The target was the THUMP domain of a probable tRNA sulfurtransferase from Halobacterium salinarum: GRAADAAADTFGVVSASPAVSVAPDLDAISDALAAAARAHYDGGAFAVDARRAGTHDFDSHDVNRVGGDAVWAAVEDDFQPVVDLDDPDITFFVEVRDAEAFVFLTH

The starting binder was a nanobody of 117 residues: EVQLVESGGGLVQPGRSLTLSCAASGFTFGNPQMGWYRQAPGKQRELVAAIYRGSTYYADSVKGRFTISRDNAKNSIYLQMNSLRPEDTALYYCAALDPGFNSFFYWGQGTQVTVSS

Structure prediction before any mutation:
Amino acid sequence: GRAADAAADTFGVVSASPAVSVAPDLDAISDALAAAARAHYDGGAFAVDARRAGTHDFDSHDVNRVGGDAVWAAVEDDFQPVVDLDDPDITFFVEVRDAEAFVFLTH
Amino acid sequence: EVQLVESGGGLVQPGRSLTLSCAASGFTFGNPQMGWYRQAPGKQRELVAAIYRGSTYYADSVKGRFTISRDNAKNSIYLQMNSLRPEDTALYYCAALDPGFNSFFYWGQGTQVTVSS
């Protein structure tokens, strides 16, 4: 679908999970990342890797920071999470476009 | 602005212990995730241990032998390395995550740990 196509276009990888489409704002992206973490994170190191195209009042670093906090908060009660930008066990990808954002992950 | 200074490396025999220290300065954002990476010659750098608030992480290869700790009053982290093995020989780097600016860790210069008879 459109979400899977966007993921392949952005990162050049047909990934391990279907993508989810949400509104292109930090709150919607954070909620989607938290939901993805609750569903798919099973311990270990994670990273959030955002790409942004279009015009927004935030940049990809804002997404990485806010997204990392959202993933952490979603799983800290059940796990001891850690961020590793070099070699994470799981990466949460975000592609932010003008009309929508896509959230997906790979192991 | 952010500076990380490692110390405590050296040459030790297998089975012995070392404590690494990393003093941090220049933080304006509270207490970021901090940790230890290591790089042996010809190998990629690997995360060894990390701490954020009260949560800790350890690579499988060091679990049960290494302990990370943090002293917020001194802005320092420590790595207690017990039961050292030749495979632990590496340059050990202190790292701090900077979520506010760029998606990268700040890095110290490293301290060498050599485990050899």
């Amino acid at each position: 679908g459109r979400a899977a196509d966007a993921a392949a276009d952005t990162f050049g990888v047909v990934s391990a999970s279907p993508a989810v489409s949400v509104a292109p704002d930090l709150d919607a992206i954070s909620d989607a990342l938290a939901a993805a973490a609750r569903a798919h994170y099973d311990g270990g190191a994670f990273a959030v890797d955002a790409r942004r195209a279009g015009t927004h009042d935030f940049d990809s670093h804002d997404v990485n920071r806010v997204g990392g906090d959202a993933v952490w908060a979603a799983v800290e009660d059940d796990f001891q999470p850690v961020v590793d930008l070099d070699d994470p066990d799981i990466t949460f990808f975000v592609e932010v476009r003008d009309a929508e954002a896509f959230v997906f992950l790979t192991h | 602005e952010v500076q990380l200074v490692e110390s405590g490396g050296g040459l030790v025999q297998p089975g012995r212990s070392l404590t690494l220290s990393c003093a941090a300065s220049g933080f304006t954002f509270g207490n970021p995730q901090m940790g230890w990476y290591r790089q042996a010659p010809g190998k990629q750098r690997e995360l060894v241990a990390a701490i954020y608030r009260g949560s800790t992480y350890y690579a499988d290869s060091v679990k049960g032998r290494f302990t990370i700790s943090r002293d917020n009053a001194k802005n320092s982290i420590y790595l207690q390395m017990n039961s050292l093995r030749p495979e632990d020989t590496a340059l050990y780097y202190c790292a701090a995550l900077d979520p506010g600016f760029n998606s990268f860790f700040y890095w110290g210069q490293g301290t060498q740990v050599t485990v050899s008879s």

The site on the target comprised helical residues from His61 to Glu76, the strand residue Phe46, and a stretch of loop and strand from Phe79 to Leu85. Numbering is sequential along each chain and follows no antibody scheme.

Each round mutated the template, meaning the best design so far. All structures and changes in binding were computed; none was measured.

## Round 1: position 56

With histidine in place of Thr56, the binder ended up with far worse predicted binding. This CDR2 threonine had only grazed target Gln80, and the mutant could not be placed reliably on the target. So faint a contact did not explain the loss.

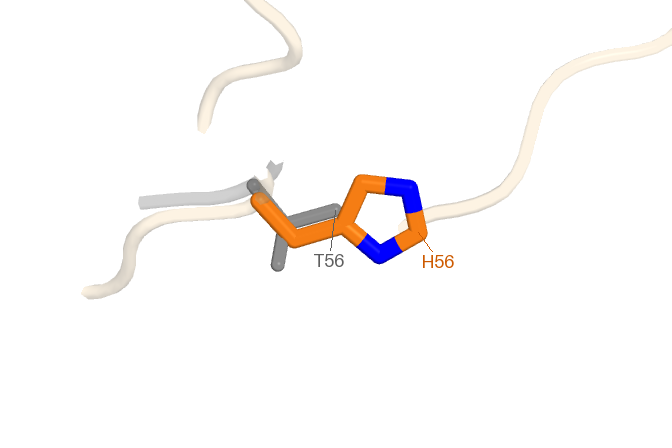
Histidine in place of Thr56, with the old side chain gray and the new orange; target residues, blue in close-ups, are too distant to be drawn here. Dashes in these pictures mark polar contacts in a single prediction; the description keeps to bonds found in a majority of the models.

## Round 2: position 102

Arginine in place of Asn102 rendered the binder less sticky toward the target in the model. The CDR3 asparagine had brushed target His61, whereas arginine lay against it and formed a hydrogen bond. Binder Gly100 and Phe101 also gained contacts, which left the decline unexplained.

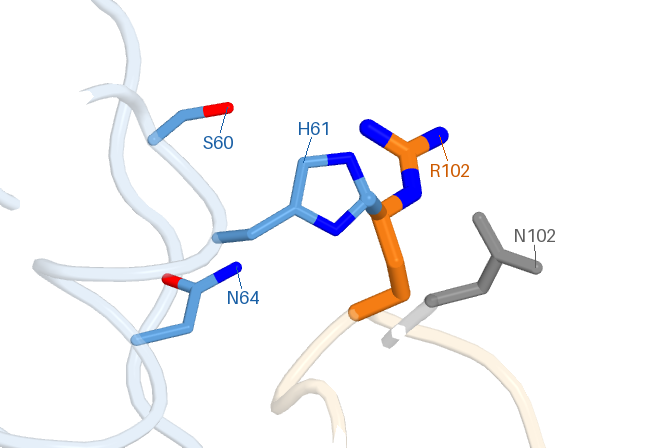
Arginine in place of Asn102, with target Ser60, His61 and Asn64.

## Round 3: position 103

Threonine was tried in place of Ser103, and predicted affinity was roughly maintained. The serine's hydrogen bond to target His61 gave way to light contact with Asn64 and Leu85. Its CDR3 neighbours Phe101 and Asn102 formed hydrogen bonds to His61 instead, perhaps compensating. The starting design remained the template.

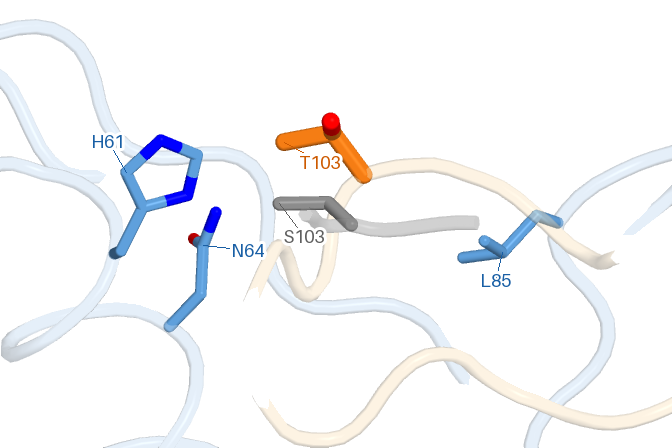
Threonine in place of Ser103, with target His61, Asn64 and Leu85.

## Round 4: positions 52 and 54

Introduced together, arginine in place of Tyr52 and serine in place of Gly54 were a large setback for predicted binding. In CDR2, the tyrosine had rested against target Trp72, while the glycine had made no lasting contact. The mutant's placement was uncertain, and neither mutation could be singled out.

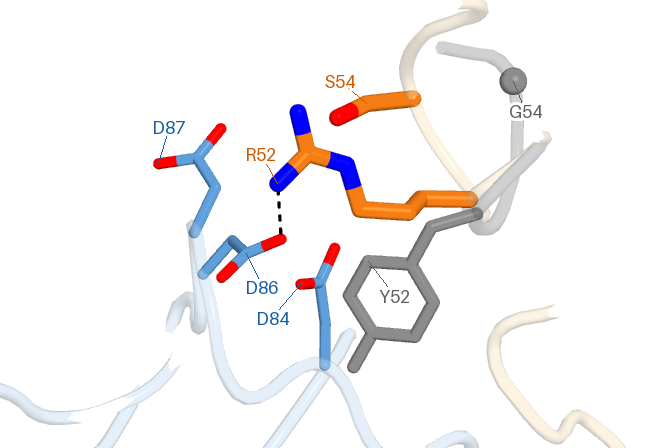
Arginine in place of Tyr52 and serine in place of Gly54, with target Asp84, Asp86 and Asp87.

## Round 5: positions 33, 97 and 104

Leucine in place of Gln33, aspartate in place of Leu97 and arginine in place of Phe104 gave a strongly negative computed outcome. Gln33, in CDR1, had hydrogen-bonded to the backbone of target Val83. In CDR3, Leu97 had covered target Val83 and Leu85, and Phe104 had skimmed the latter. No dependable complex emerged. Losing the hydrogen bond or bringing charge to a nonpolar patch could have been responsible.

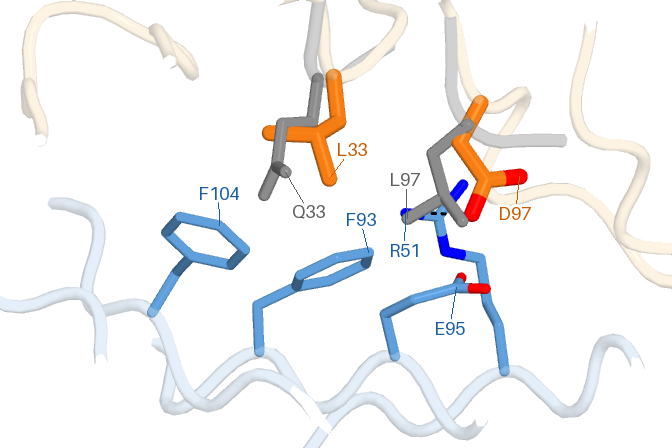
Leucine in place of Gln33 and aspartate in place of Leu97, with the target's Arg51, Phe93, Glu95 and Phe104.

## Round 6: position 53

The mutant with glycine in place of Arg53 looked like a step backward in the prediction, and its position on the target was unresolved. The arginine had held no steady target contact, so any explanation, such as glycine loosening CDR2, remained conjecture.

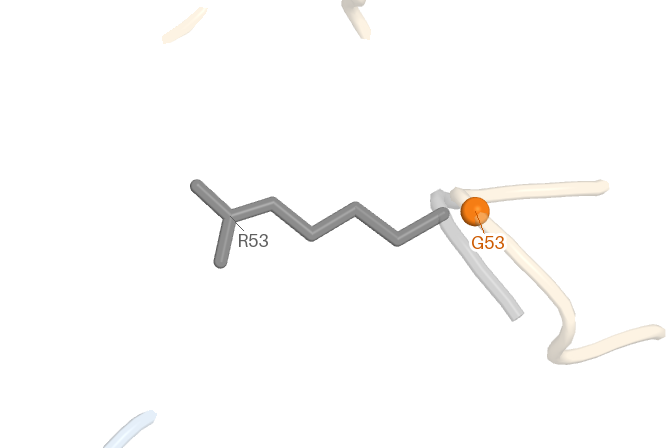
Glycine in place of Arg53, with no target residue near enough to draw.

## Round 7: position 102

With tryptophan in place of Asn102, the binder ended up with better predicted binding and became the template. Where asparagine had scarcely reached target His61, the indole lay against Arg65, Gly68, Asp69, Trp72 and Val83. Glycine leaves room on a helix surface, and the broad ring probably filled that space over Gly68. Binder Ser103 also gained contact with target Asn64, while framework Tyr37 lost contact with target Asp86.

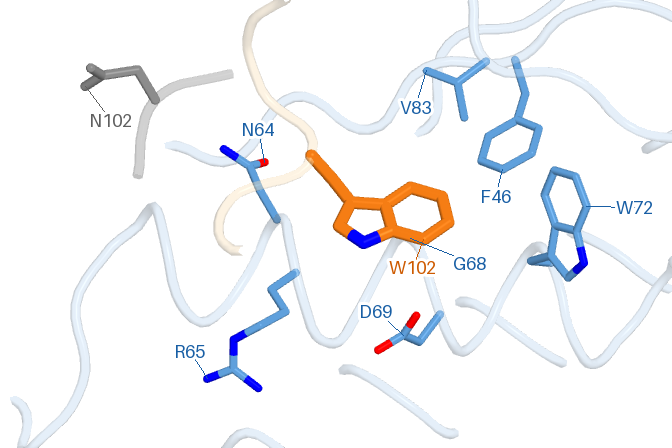
Tryptophan in place of Asn102, with target residues including Arg65, Gly68, Asp69, Trp72 and Val83.

## Round 8: positions 56, 100 and 102

Serine in place of Thr56, aspartate in place of Gly100 and leucine in place of Trp102 rendered the modelled binder far less sticky. Positions 56 and 100 kept their glancing contacts with target Gln80 and Arg65, respectively, but leucine held none of the indole's. That loss plausibly contributed, and a new salt bridge from binder Arg53 to target Glu76 did not rescue the combination.

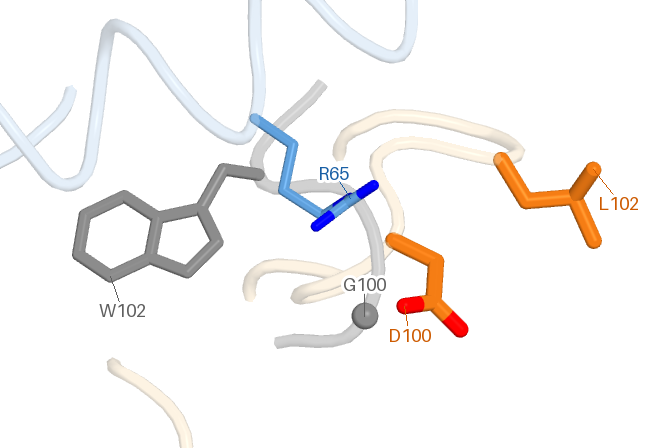
Leucine in place of Trp102 and aspartate in place of Gly100, with target Arg65.

## Round 9: position 33

Tyrosine was tried in place of Gln33, and predicted affinity worsened sharply. It kept the hydrogen bond to the target's Val83 backbone and added contact with Trp72 and Val82. Among other shifts, however, binder Tyr37, Leu97 and Trp102 lost their packing against target Asp84, Val83 and Arg65, respectively. The larger ring may have fitted only at the expense of the surrounding interface.

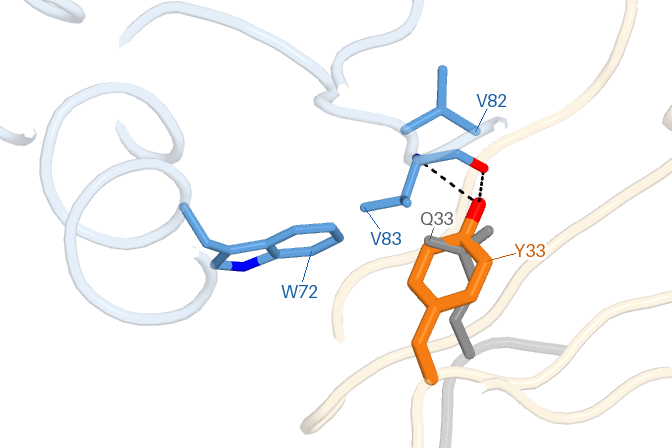
Tyrosine in place of Gln33, with target Trp72, Val82 and Val83.

## Round 10: position 102

Introduced into the template, glycine in place of Trp102 was a slight setback for predicted binding. The indole's contacts vanished, leaving a faint touch on target His61. The cost may have been small because CDR3 readjusted: the Pro99 backbone hydrogen-bonded to target Arg65, and Leu97 settled against target Leu85.

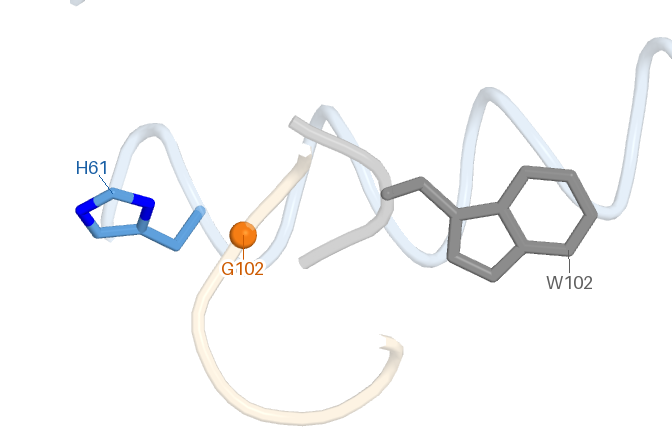
Glycine in place of Trp102, with target His61.

## Round 11: positions 33, 52 and 99

Tyrosine in place of Gln33, arginine in place of Tyr52 and leucine in place of Pro99 gave a positive computed outcome, and all were carried forward. Tyr33 made the same contacts as in round 9. Arg52 stayed against target Trp72 and added a salt bridge to Asp69, while Leu99, like the proline, only grazed target Arg65. Binder Phe29 reached Arg65 and Trp102 extended to target Phe46 and Asn64, although Tyr37 let go of target Asp84.

Since Tyr33 alone had fared badly, its effect evidently depended on its companions. One possibility was that tyrosines at both 33 and 52 competed for room around Trp72, which a flexible chain at 52 relieved.

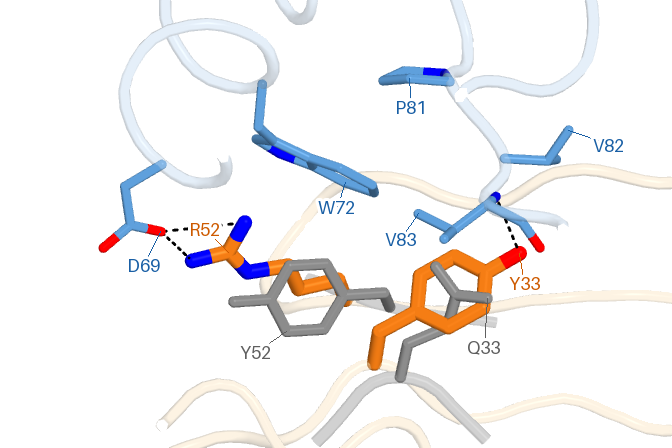
Tyrosine in place of Gln33 and arginine in place of Tyr52, with target Asp69, Trp72, Pro81, Val82 and Val83.

## Round 12: positions 101 and 102

The mutant with tyrosine in place of both Phe101 and Trp102 looked like a long step backward in the prediction, with no trustworthy binding geometry. Phe101 had leaned on target His61, and Trp102 had spanned helix and strand. Keeping both positions aromatic was not enough, perhaps because ring shape or the added hydroxyls mattered.

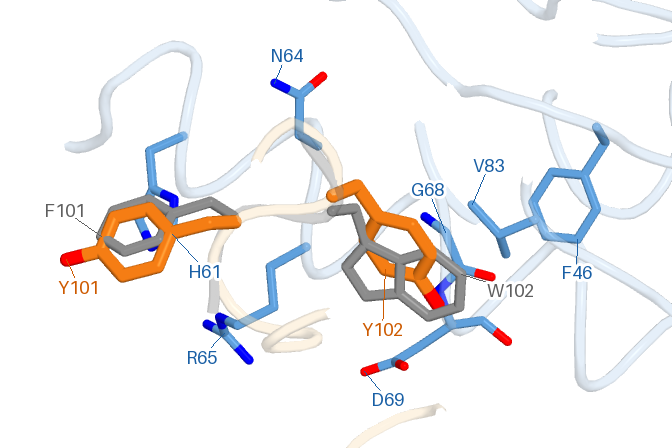
Tyrosine in place of both Phe101 and Trp102, with target residues including Phe46, His61, Gly68 and Val83.

## Round 13: positions 33, 101 and 103

With phenylalanine in place of Tyr33, serine in place of Phe101 and tryptophan in place of Ser103, predicted binding ended up far worse. The mutations removed the hydroxyl able to bond to target Val83, took a ring away from target His61, and added bulk near target Asn64 and Leu85. Any could have mattered, and the complex was too uncertain to tell.

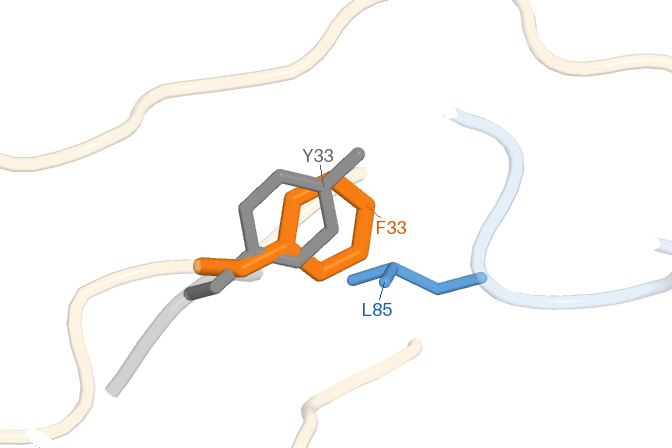
Phenylalanine in place of Tyr33, with target Leu85.

## Round 14: positions 52 and 56

Methionine in place of both Arg52 and Thr56 rendered the modelled binder slightly stickier, making it the new template. Met52 gave up the salt bridge to target Asp69 but remained against Trp72, as suits a pliable thioether beside an aromatic ring. Position 56 kept the backbone hydrogen bond to target Gln80 that it had by then acquired. The salt bridge thus appeared dispensable, though neither methionine could be credited alone.

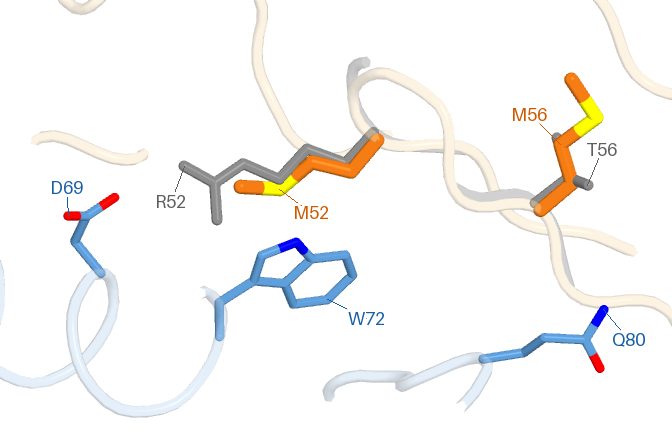
Methionine in place of both Arg52 and Thr56, with target Asp69, Trp72 and Gln80.

## Round 15: positions 100 and 102

Glutamate was tried in place of Gly100 with tyrosine in place of Trp102, and predicted affinity fell steeply. Gly100 had lightly touched target His61 and Arg65, and Trp102 had covered the surface around target Gly68. The mutant found no convincing orientation, possibly through a smaller ring, added charge or lost backbone freedom.

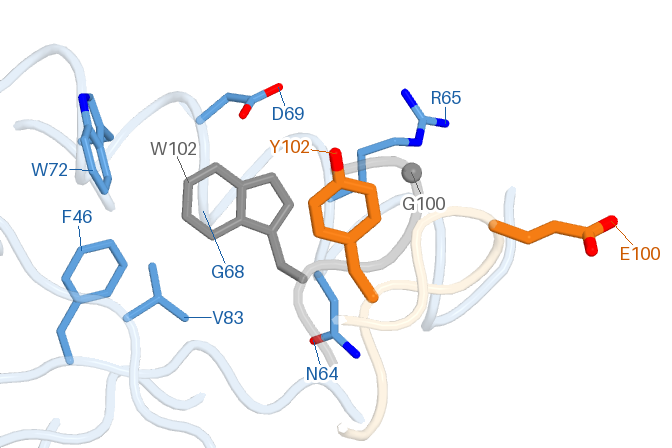
Tyrosine in place of Trp102 and glutamate in place of Gly100, with target residues including Arg65, Gly68, Asp69 and Trp72.

## Round 16: positions 52, 101 and 105

Introduced together, valine in place of Met52, leucine in place of Phe101 and methionine in place of Phe105 were a large setback for predicted binding. Val52 still met target Trp72, but Leu101 only skimmed target His61 and Arg65, and Met105 kept target Leu85 while losing Val83. Despite new framework contacts, binder Tyr33 lost its hydrogen bond to Val83. Nonpolar character without the same shapes seemed insufficient.

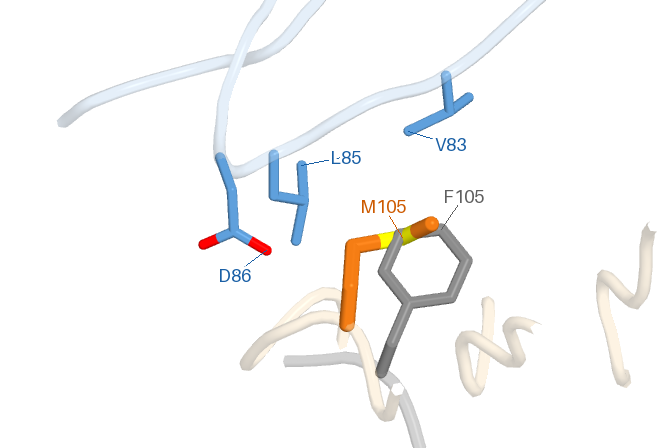
Methionine in place of Phe105, with target Val83, Leu85 and Asp86.

## Round 17: positions 52 and 104

Against the template, arginine in place of Met52 and lysine in place of Phe104 gave a negative computed outcome. Arg52 restored the salt bridge to target Asp69, and binder Trp102 gained hydrogen bonds, but Phe29 left target Arg65. Lys104, like the phenylalanine, hardly met target Leu85. The new polar contacts may not have repaid the cost of shedding water.

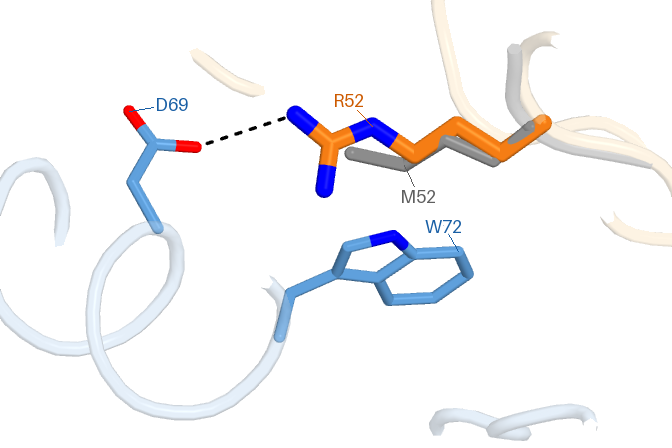
Arginine in place of Met52, with target Asp69 and Trp72.

## Round 18: positions 52 and 53

The mutant with tyrosine in place of Met52 and glycine in place of Arg53 looked much worse in the prediction and could not be positioned with confidence. Met52 had rested on target Trp72, and Arg53 had lain at the edge of target Asp69, Trp72 and Glu76. Both Gly53 and the pairing of Tyr33 with Tyr52 had fared poorly before, so either could have contributed.

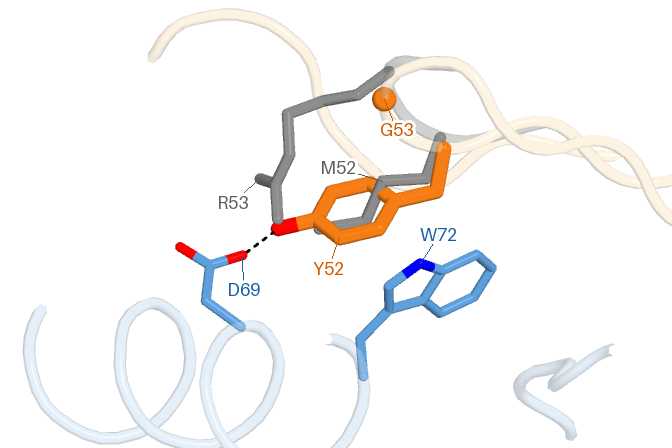
Tyrosine in place of Met52 and glycine in place of Arg53, with target Asp69 and Trp72.

## The resulting design

The best design overall came from round 14: EVQLVESGGGLVQPGRSLTLSCAASGFTFGNPYMGWYRQAPGKQRELVAAIMRGSMYYADSVKGRFTISRDNAKNSIYLQMNSLRPEDTALYYCAALDLGFWSFFYWGQGTQVTVSS

It differed from the start in carrying Tyr33, Met52, Met56, Leu99 and Trp102. Its predicted binding was far better, and its interface was modelled with confidence.

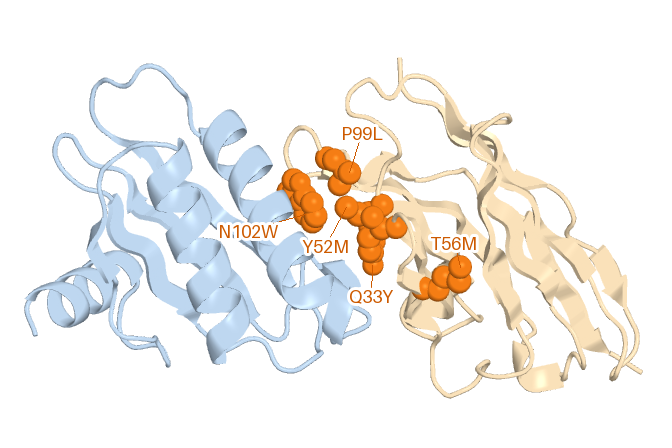
The whole final complex, with the target pale blue, the binder pale orange and side chains that differ from the start as orange spheres.

## What the target asked of a binder

The predictions favored a largely aromatic, nonpolar binding face. Tryptophan at 102 covered the helix around target Gly68 and reached Phe46 and Val83. Phenylalanines at 29 and 101 met target Arg65 and His61, while Leu47, Tyr57, Leu97 and Phe105 together covered target Val82, Val83 and Leu85. Tyrosine at 33 combined packing with a hydrogen bond to the target backbone, but was favored only alongside Leu99 and a long, flexible residue at 52, methionine or arginine, against target Trp72. Position 56 engaged target Gln80 through its backbone.

The predictions disfavored glycine at 53, histidine at 56, arginine at 102 and, mildly, glycine at 102. They also went against leucine or tyrosine at 102, replacement of Phe101 or Phe105, and charge at 97, 100 or 104, although these were seen only in combinations. Extra hydrogen bonds and salt bridges were no reliable guide to predicted affinity, which seemed to depend more on side chains whose shapes fitted both the target and one another.